The target was large ribosomal subunit protein uL29 from Gemmatimonadota.

Target sequence: MNAQEIRDLTDDEIDVQIETARTELFDLRFRASFEETDTGMIGKTRRLVARLMTIRHERKQVGDTDG

Starting nanobody: QVQLVESGGGPVEAGGSLRLSCAASGRTSSIKTMAWFRQAPGKEREFLSVLIWSDGSTSIADSVKGRFTMSRDPAKITVYLQMNGLKPEDTAVYYCAASRLIIIGGTLPEFYARDWGQGTQVTVSS

Modelled complex:
């Protein structure tokens, strides 16, 4: 999911996608402690969370500065 | 906007099989997840399966696991629900849904399904 696709989401959808991605990240890290896992997925999921949070933060700043 | 059209429903004998199709058109690049639901008469809508478009991975509800399988045609924006060993309790309207979210954890909450088909009737006779 790229930045433009994220910008097409509502605030609620972004919040849900963040929570879903964080849950997956926790599961991936837990599985990595005792079984072979795709460590590339951990990196991809981390970057997705970061992109989501960046765009969500930009929306909050616009609301705050209009304030 | 995304338009979803289900097909392949109809009458079928108990123990039989059907394959439902759902074709998407319009702004299909926005689709990240597609899902199947059903609603039996007098019951709430029930989640059946979800497919993550990027890798084709699927999750199937426990109630139909082993009998229903979800798949896709990546050349067309189309998903399928293969239904085997059909029972009279599978009689319902079957709905296709699409979401812009990448669903992790095996279900799609109805609230996050942006686009819905009109449904196709499946009737299983004993």
């Amino acid at each position: 999911m790229n930045a433009q696709e994220i910008r097409d989401l509502t605030d609620d959808e972004i919040d849900v996608q963040i929570e879903t991605a964080r849950t997956e990240l926790f599961d991936l890290r837990f599985r990595a402690s005792f079984e072979e896992t795709d460590t590339g997925m951990i990196g991809k999921t981390r970057r997705l969370v970061a992109r989501l949070m960046t765009i969500r933060h930009e929306r909050k700043q616009v609301g705050d500065t209009d304030g | 906007q995304v338009q979803l059209v289900e097909s392949g429903g109809g009458p079928v004998e108990a123990g039989g099989s059907l394959r439902l199709s759902c074709a998407a058109s319009g702004r299909t690049s926005s689709i990240k997840t597609m899902a199947w639901f059903r609603q039996a008469p007098g019951k709430e809508r029930e989640f059946l399966s979800v497919l993550i478009w990027s890798d084709g991975s699927t999750s199937i509800a426990d109630s139909v696991k082993g009998r229903f399988t979800m798949s896709r045609d990546p050349a067309k924006i189309t998903v399928y629900l293969q239904m085997n060993g059909l029972k009279p309790e599978d009689t319902a309207v079957y709905y296709c849904a699409a979401s812009r979210l990448i669903i992790i954890g095996g279900t799609l909450p109805e609230f996050y399904a942006r686009d819905w088909g009109q449904g196709t009737q499946v009737t299983v006779s004993s």

All structures and effects described here were predicted, and none was measured.

Consider R100H, I104D and Y112L, in the binder's CDR3 (numbered sequentially). Relative to the starting design, predicted affinity was greatly lowered, and the mutant was discarded. Arg100 had hydrogen-bonded to the backbone of target Asp8, Ile104 had rested against target Thr20 and Glu24, and Tyr112 had hydrogen-bonded to target Asp12. The mutant could not be placed reliably, but removing a positive charge and adding a negative one plausibly suited this acidic surface poorly.

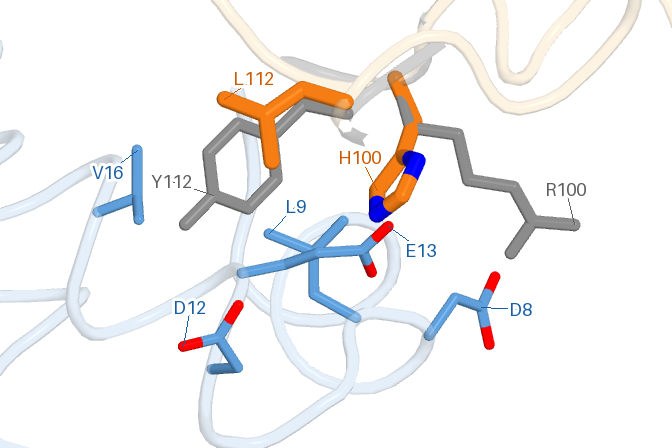
Y112L and R100H overlaid on the earlier pose, with old side chains gray, new ones orange, and target Asp8, Leu9, Asp12, Glu13 and Val16 blue. These views use one predicted model apiece and draw its polar contacts as dashes; the discussion ignores those that don't recur across predictions.

As a variant of the starting design, F111R with Y112M was a stronger predicted binder and became the current lead. Phe111 had only grazed target Asp12, whereas Arg111 formed a salt bridge with it. The flexible Met112 gave up the tyrosine's hydrogen bond but kept its packing against target Asp12, Glu13 and Val16. Either mutation could have supplied the gain.

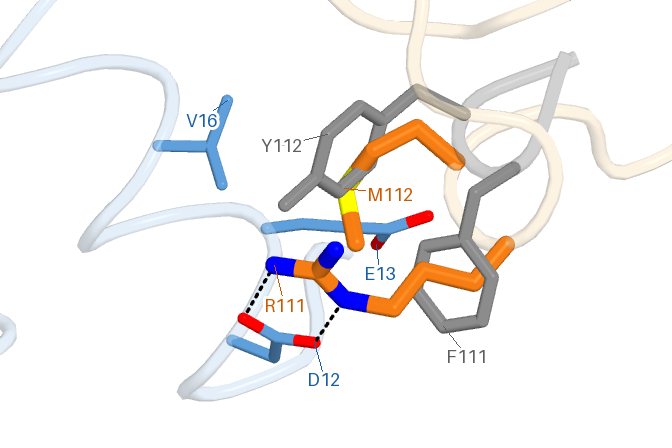
Y112M and F111R beside target Asp12, Glu13 and Val16.

For R27Y with G105K, the prediction was better binding, and both were carried forward. Binder position 27, in CDR1, made no lasting contact before or after. Lys105 reached target Asp27 to form a salt bridge that glycine could not offer. This may have outweighed repulsion from nearby target Arg31, although the mutations were not tested separately.

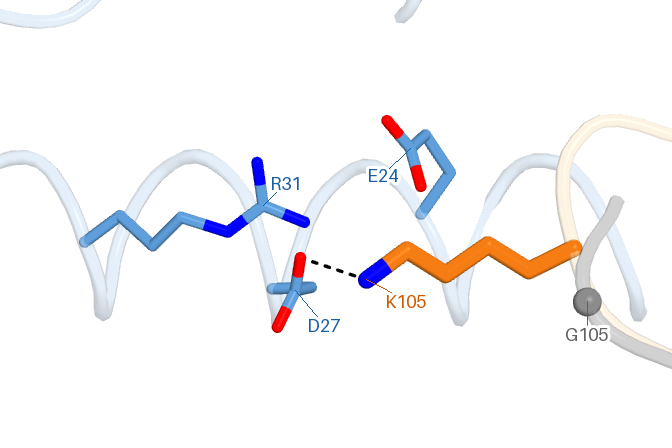
G105K beside target Glu24, Asp27 and Arg31.

Consider I103L with L108H. Relative to the current lead, modelled affinity fell sharply, and the pair was set aside. Ile103 had brushed target Thr20, and neither new side chain held a contact. Binder Ile104 and Thr107 now lay against Thr20, while Met112 lost its packing on target Asp12, Glu13 and Val16, suggesting a costly rearrangement of the loop.

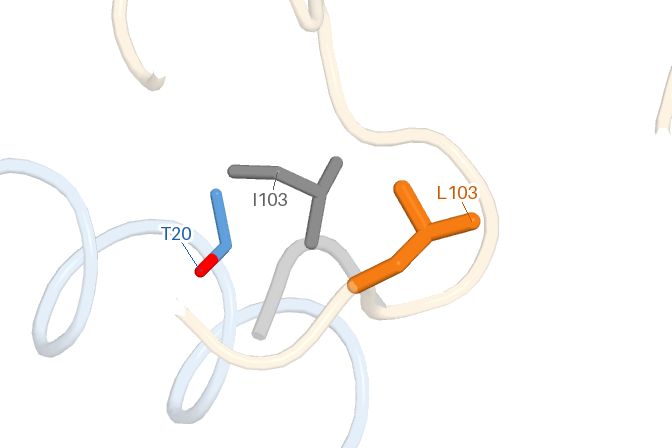
I103L beside target Thr20.

As a variant of the current lead, R111L with M112Y was a much weaker predicted binder and was dropped. Leu111 could not keep the salt bridge to target Asp12, and Tyr112 retained only target Val16 among the methionine's partners. Binder Leu101 also parted from Val16, so the penalty may have reflected looser packing across this patch.

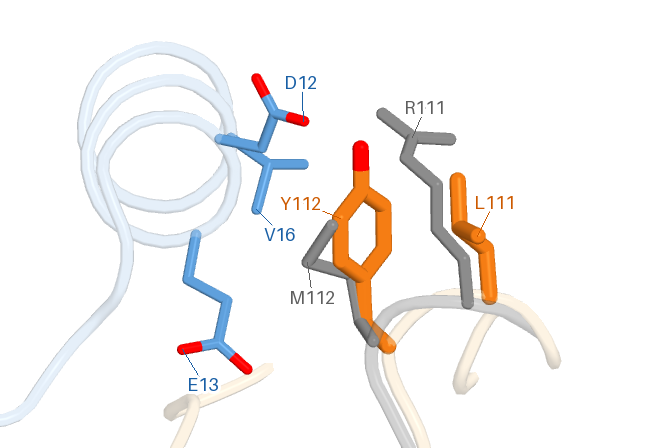
M112Y and R111L beside target Asp12, Glu13 and Val16.

For L101N, I102T and I103Y, the expectation was far worse binding, and the current lead stood. Leu101 had spanned target Leu9, Glu13, Val16 and Gln17, but in the shifted pose Asn101 held only Gln17. Thr102 traded target Met1 and Gln17 for Glu5, which lost its salt bridge to binder Lys32. Tyr103 packed broadly and took over the backbone hydrogen bond to Gln17, apparently without compensating for two hydrophobic residues turned polar.

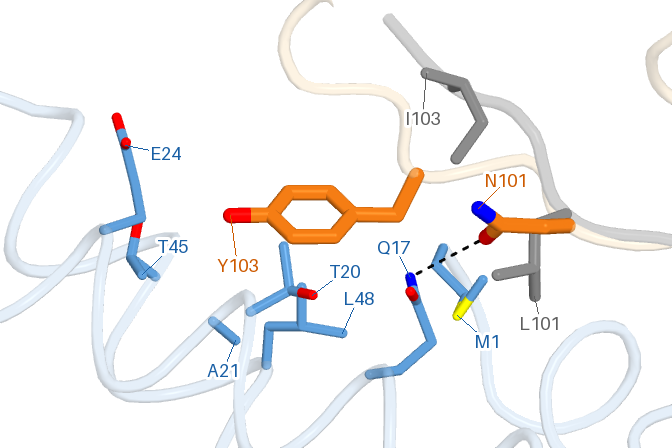
I103Y and L101N, with the earlier binder overlaid on the new pose, near target Met1, Gln17, Thr20, Ala21 and Leu48.

Consider I103L, I104P and L108H. Predicted affinity was raised, and this mutant became the current lead. Ile104 had lain against target Ala21 and Glu24, whereas Pro104 sat on target Thr20, which Leu103 only skimmed. His108 reached target Val16, and Met112 lost only target Asp12. Since I103L and L108H had fared badly as a pair, proline made the difference in this background, perhaps by restraining the loop in a shape that accommodated them.

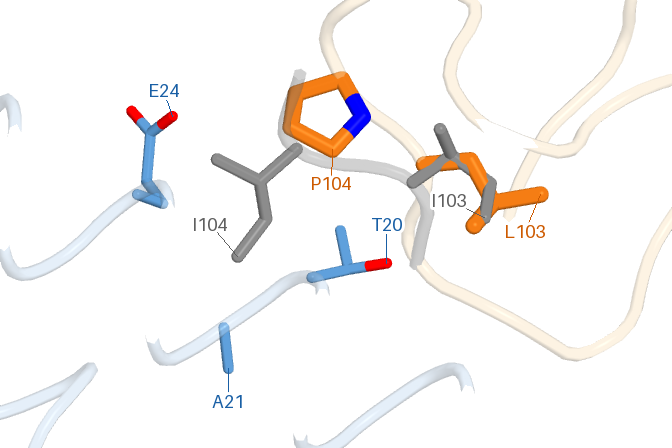
I104P and I103L beside target Thr20, Ala21 and Glu24.

As a variant of the current lead, L101N with R111Y was computed to bind far more weakly and was rejected. No dependable pose emerged. Polar asparagine was probably a poor substitute for leucine against target Leu9 and Val16, though the charge that paired with target Asp12 was removed too.

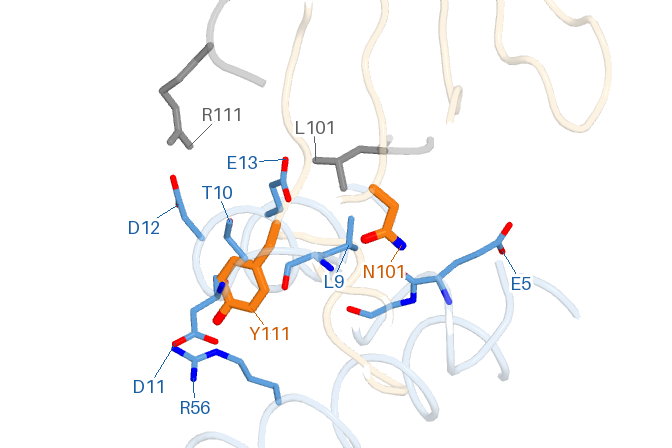
L101N and R111Y overlaid on the earlier pose, with target residues including Leu9, Asp12 and Glu13.

For L101F with R111N, the prediction was much worse binding, and neither was kept. The new contacts could not be established. A rigid phenyl ring may have fitted poorly where leucine had nestled between target Leu9 and Gln17, but its effect was confounded with the loss of binder Arg111.

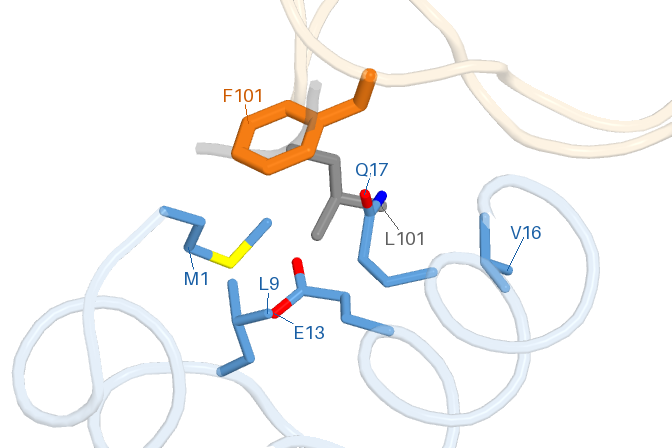
L101F among target Met1, Leu9, Glu13, Val16 and Gln17.

Consider P104V with H108Y. Computed affinity dropped steeply, leaving the current lead in place. The binder shifted, with Val104 meeting target Ala21, Glu24 and Thr45 instead of Thr20. Tyr108 lacked the histidine's contact with target Val16, and Met112 left target Glu13. New contacts, including a salt bridge from binder Arg100 to Glu13, evidently did not compensate. This was consistent with a shaping role for proline, although the tyrosine may also have contributed.

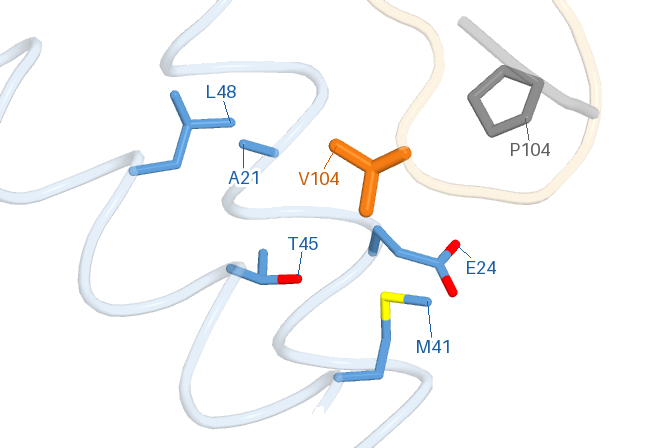
P104V, with the earlier binder overlaid on the new pose, near target Ala21, Glu24 and Thr45.

As a variant of the current lead, the mutant carrying L101V, L103Y and T107S was a far weaker predicted binder and was not retained. The shorter Val101 no longer reached target Val16, against which Tyr103 now lay in place of binder His108. Ser107 lost a marginal contact with target Thr20, and binder Ile102 gained a backbone hydrogen bond there but left target Met1. Disturbed hydrophobic packing was a plausible cause.

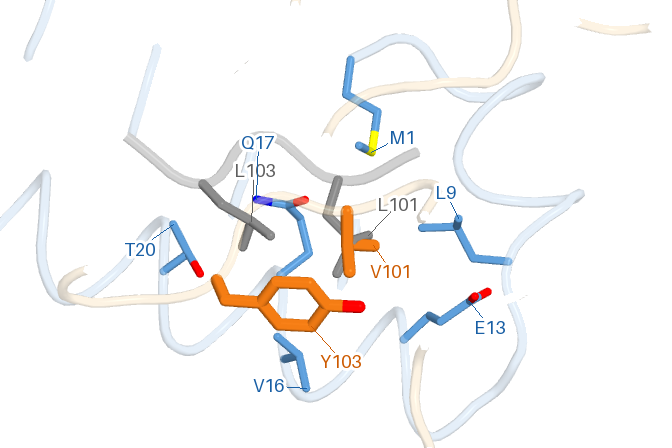
L101V and L103Y near target Met1, Leu9, Val16 and Thr20.

For L101R with K105R, the expectation was much poorer binding, and the current lead was unchanged. The pose was uncertain. Arg105 preserved the charge that had paired with target Asp27, so suspicion fell mainly on Arg101, which brought a long, charged side chain to a partly hydrophobic site.

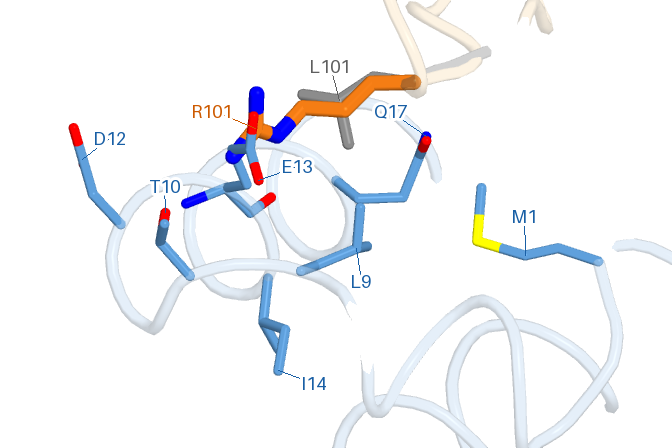
L101R overlaid on the earlier pose, near target Leu9, Asp12, Glu13 and Gln17.

Consider Y27T with L101F. Predicted affinity was greatly reduced, and the mutant was discarded. It had no trustworthy pose. Because Tyr27 had made only glancing contact with target Asp8, the replacement of the well-packed Leu101 by a larger aromatic residue was the likelier cause.

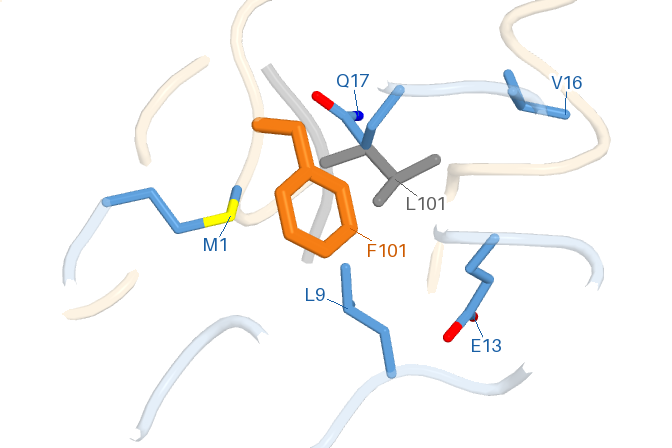
L101F beside target Met1, Leu9, Glu13, Val16 and Gln17.

As a variant of the current lead, D55G with P109M was a stronger modelled binder and replaced it. Neither position 55, in CDR2, nor position 109, in CDR3, engaged the target consistently before or after, so contacts did not explain the gain. Reduced negative charge and altered loop flexibility were both possible reasons.

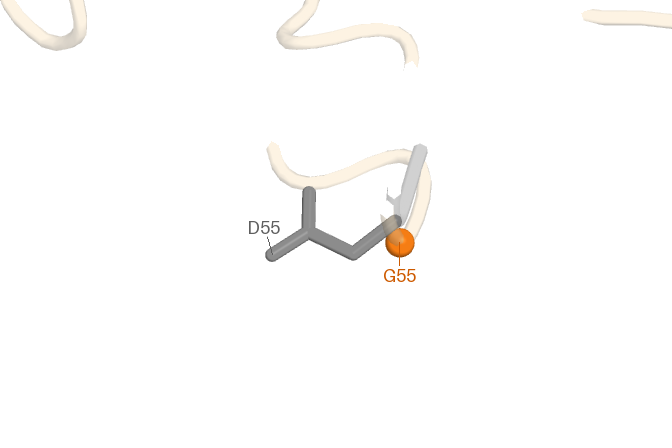
D55G, with no target residue near enough to be drawn.

For K32W with L101Y, the prediction was far worse binding, and neither was adopted. The binder took a different pose. The salt bridge from Lys32 to target Glu5 was gone, and Trp32 lay against target Met41, Lys44, Thr45 and Leu48. Tyr101 kept target Leu9 and Gln17 but exchanged Glu13 and Val16 for Met1 and Glu5. Together, the bulky rings appeared incompatible with the earlier fit.

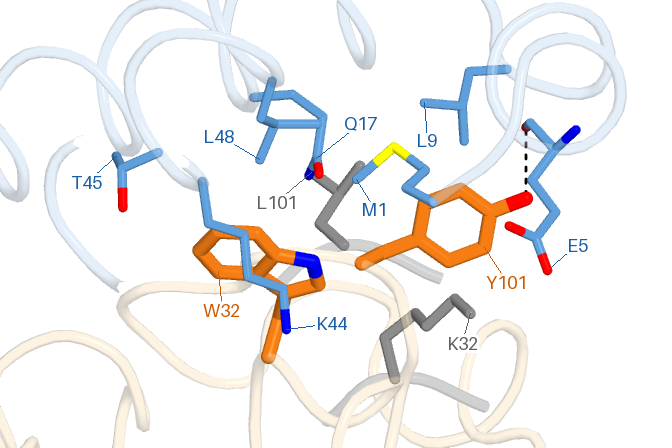
L101Y and K32W with target Met1, Glu5, Leu9, Gln17, Lys44, Thr45 and Leu48.

Consider Y27F with R111G. Predicted affinity was neither appreciably raised nor lowered, and the current lead was retained. Phe27 lost the faint contact with target Asp8, and Gly111 lost the salt bridge to target Asp12. That bridge therefore seemed dispensable in this background, suggesting that earlier losses on replacing Arg111 owed more to the accompanying mutations.

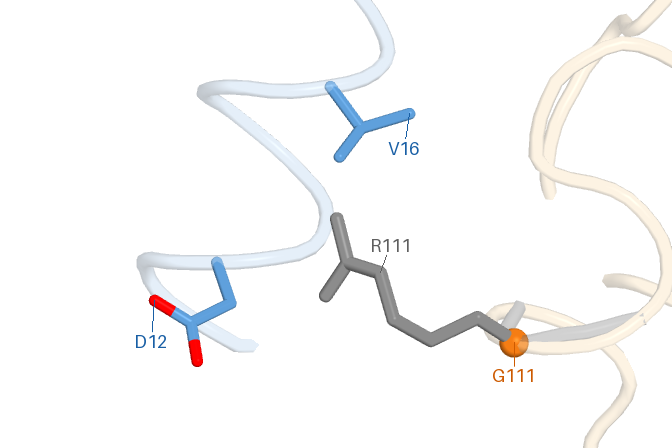
R111G beside target Asp12 and Val16.

The best design carried R27Y, D55G, I103L, I104P, G105K, L108H, P109M, F111R and Y112M. It was predicted to bind far better than the starting nanobody, through a confidently modelled interface.

Final sequence: QVQLVESGGGPVEAGGSLRLSCAASGYTSSIKTMAWFRQAPGKEREFLSVLIWSGGSTSIADSVKGRFTMSRDPAKITVYLQMNGLKPEDTAVYYCAASRLILPKGTHMERMARDWGQGTQVTVSS

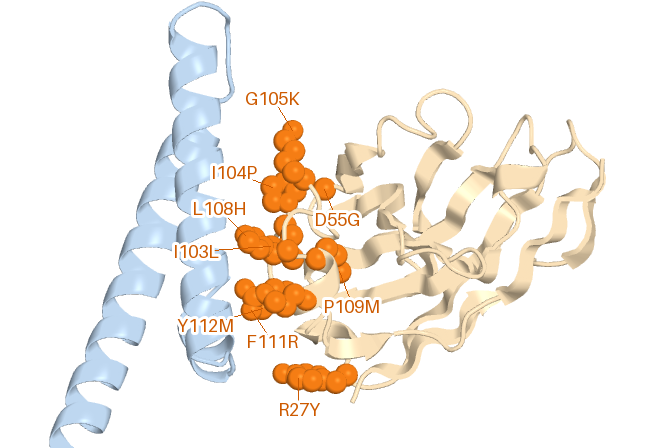
The final complex, with the target pale blue, the binder pale orange and the side chains changed from the start as orange spheres.

Overall, the predictions favored a CDR3 that laid hydrophobic side chains along the target's helices, flanked by positive charges. Binder Leu101 was central, covering target Leu9, Glu13, Val16 and Gln17. Beside it, Ile102 met target Met1 and made a backbone hydrogen bond to Gln17, while Leu103 covered target Thr20. His108 and Met112 converged on target Val16, and proline was preferred at position 104, probably for loop shape. Binder Lys32 and Arg114 paired with target Glu5 and Glu13, respectively, whereas the pairing of Arg111 with target Asp12 appeared optional. The predictions disfavored every mutant that made position 101 smaller, polar, charged or aromatic, although none changed it alone. They also argued against accepting new contacts at the price of displacing the binder from this patch.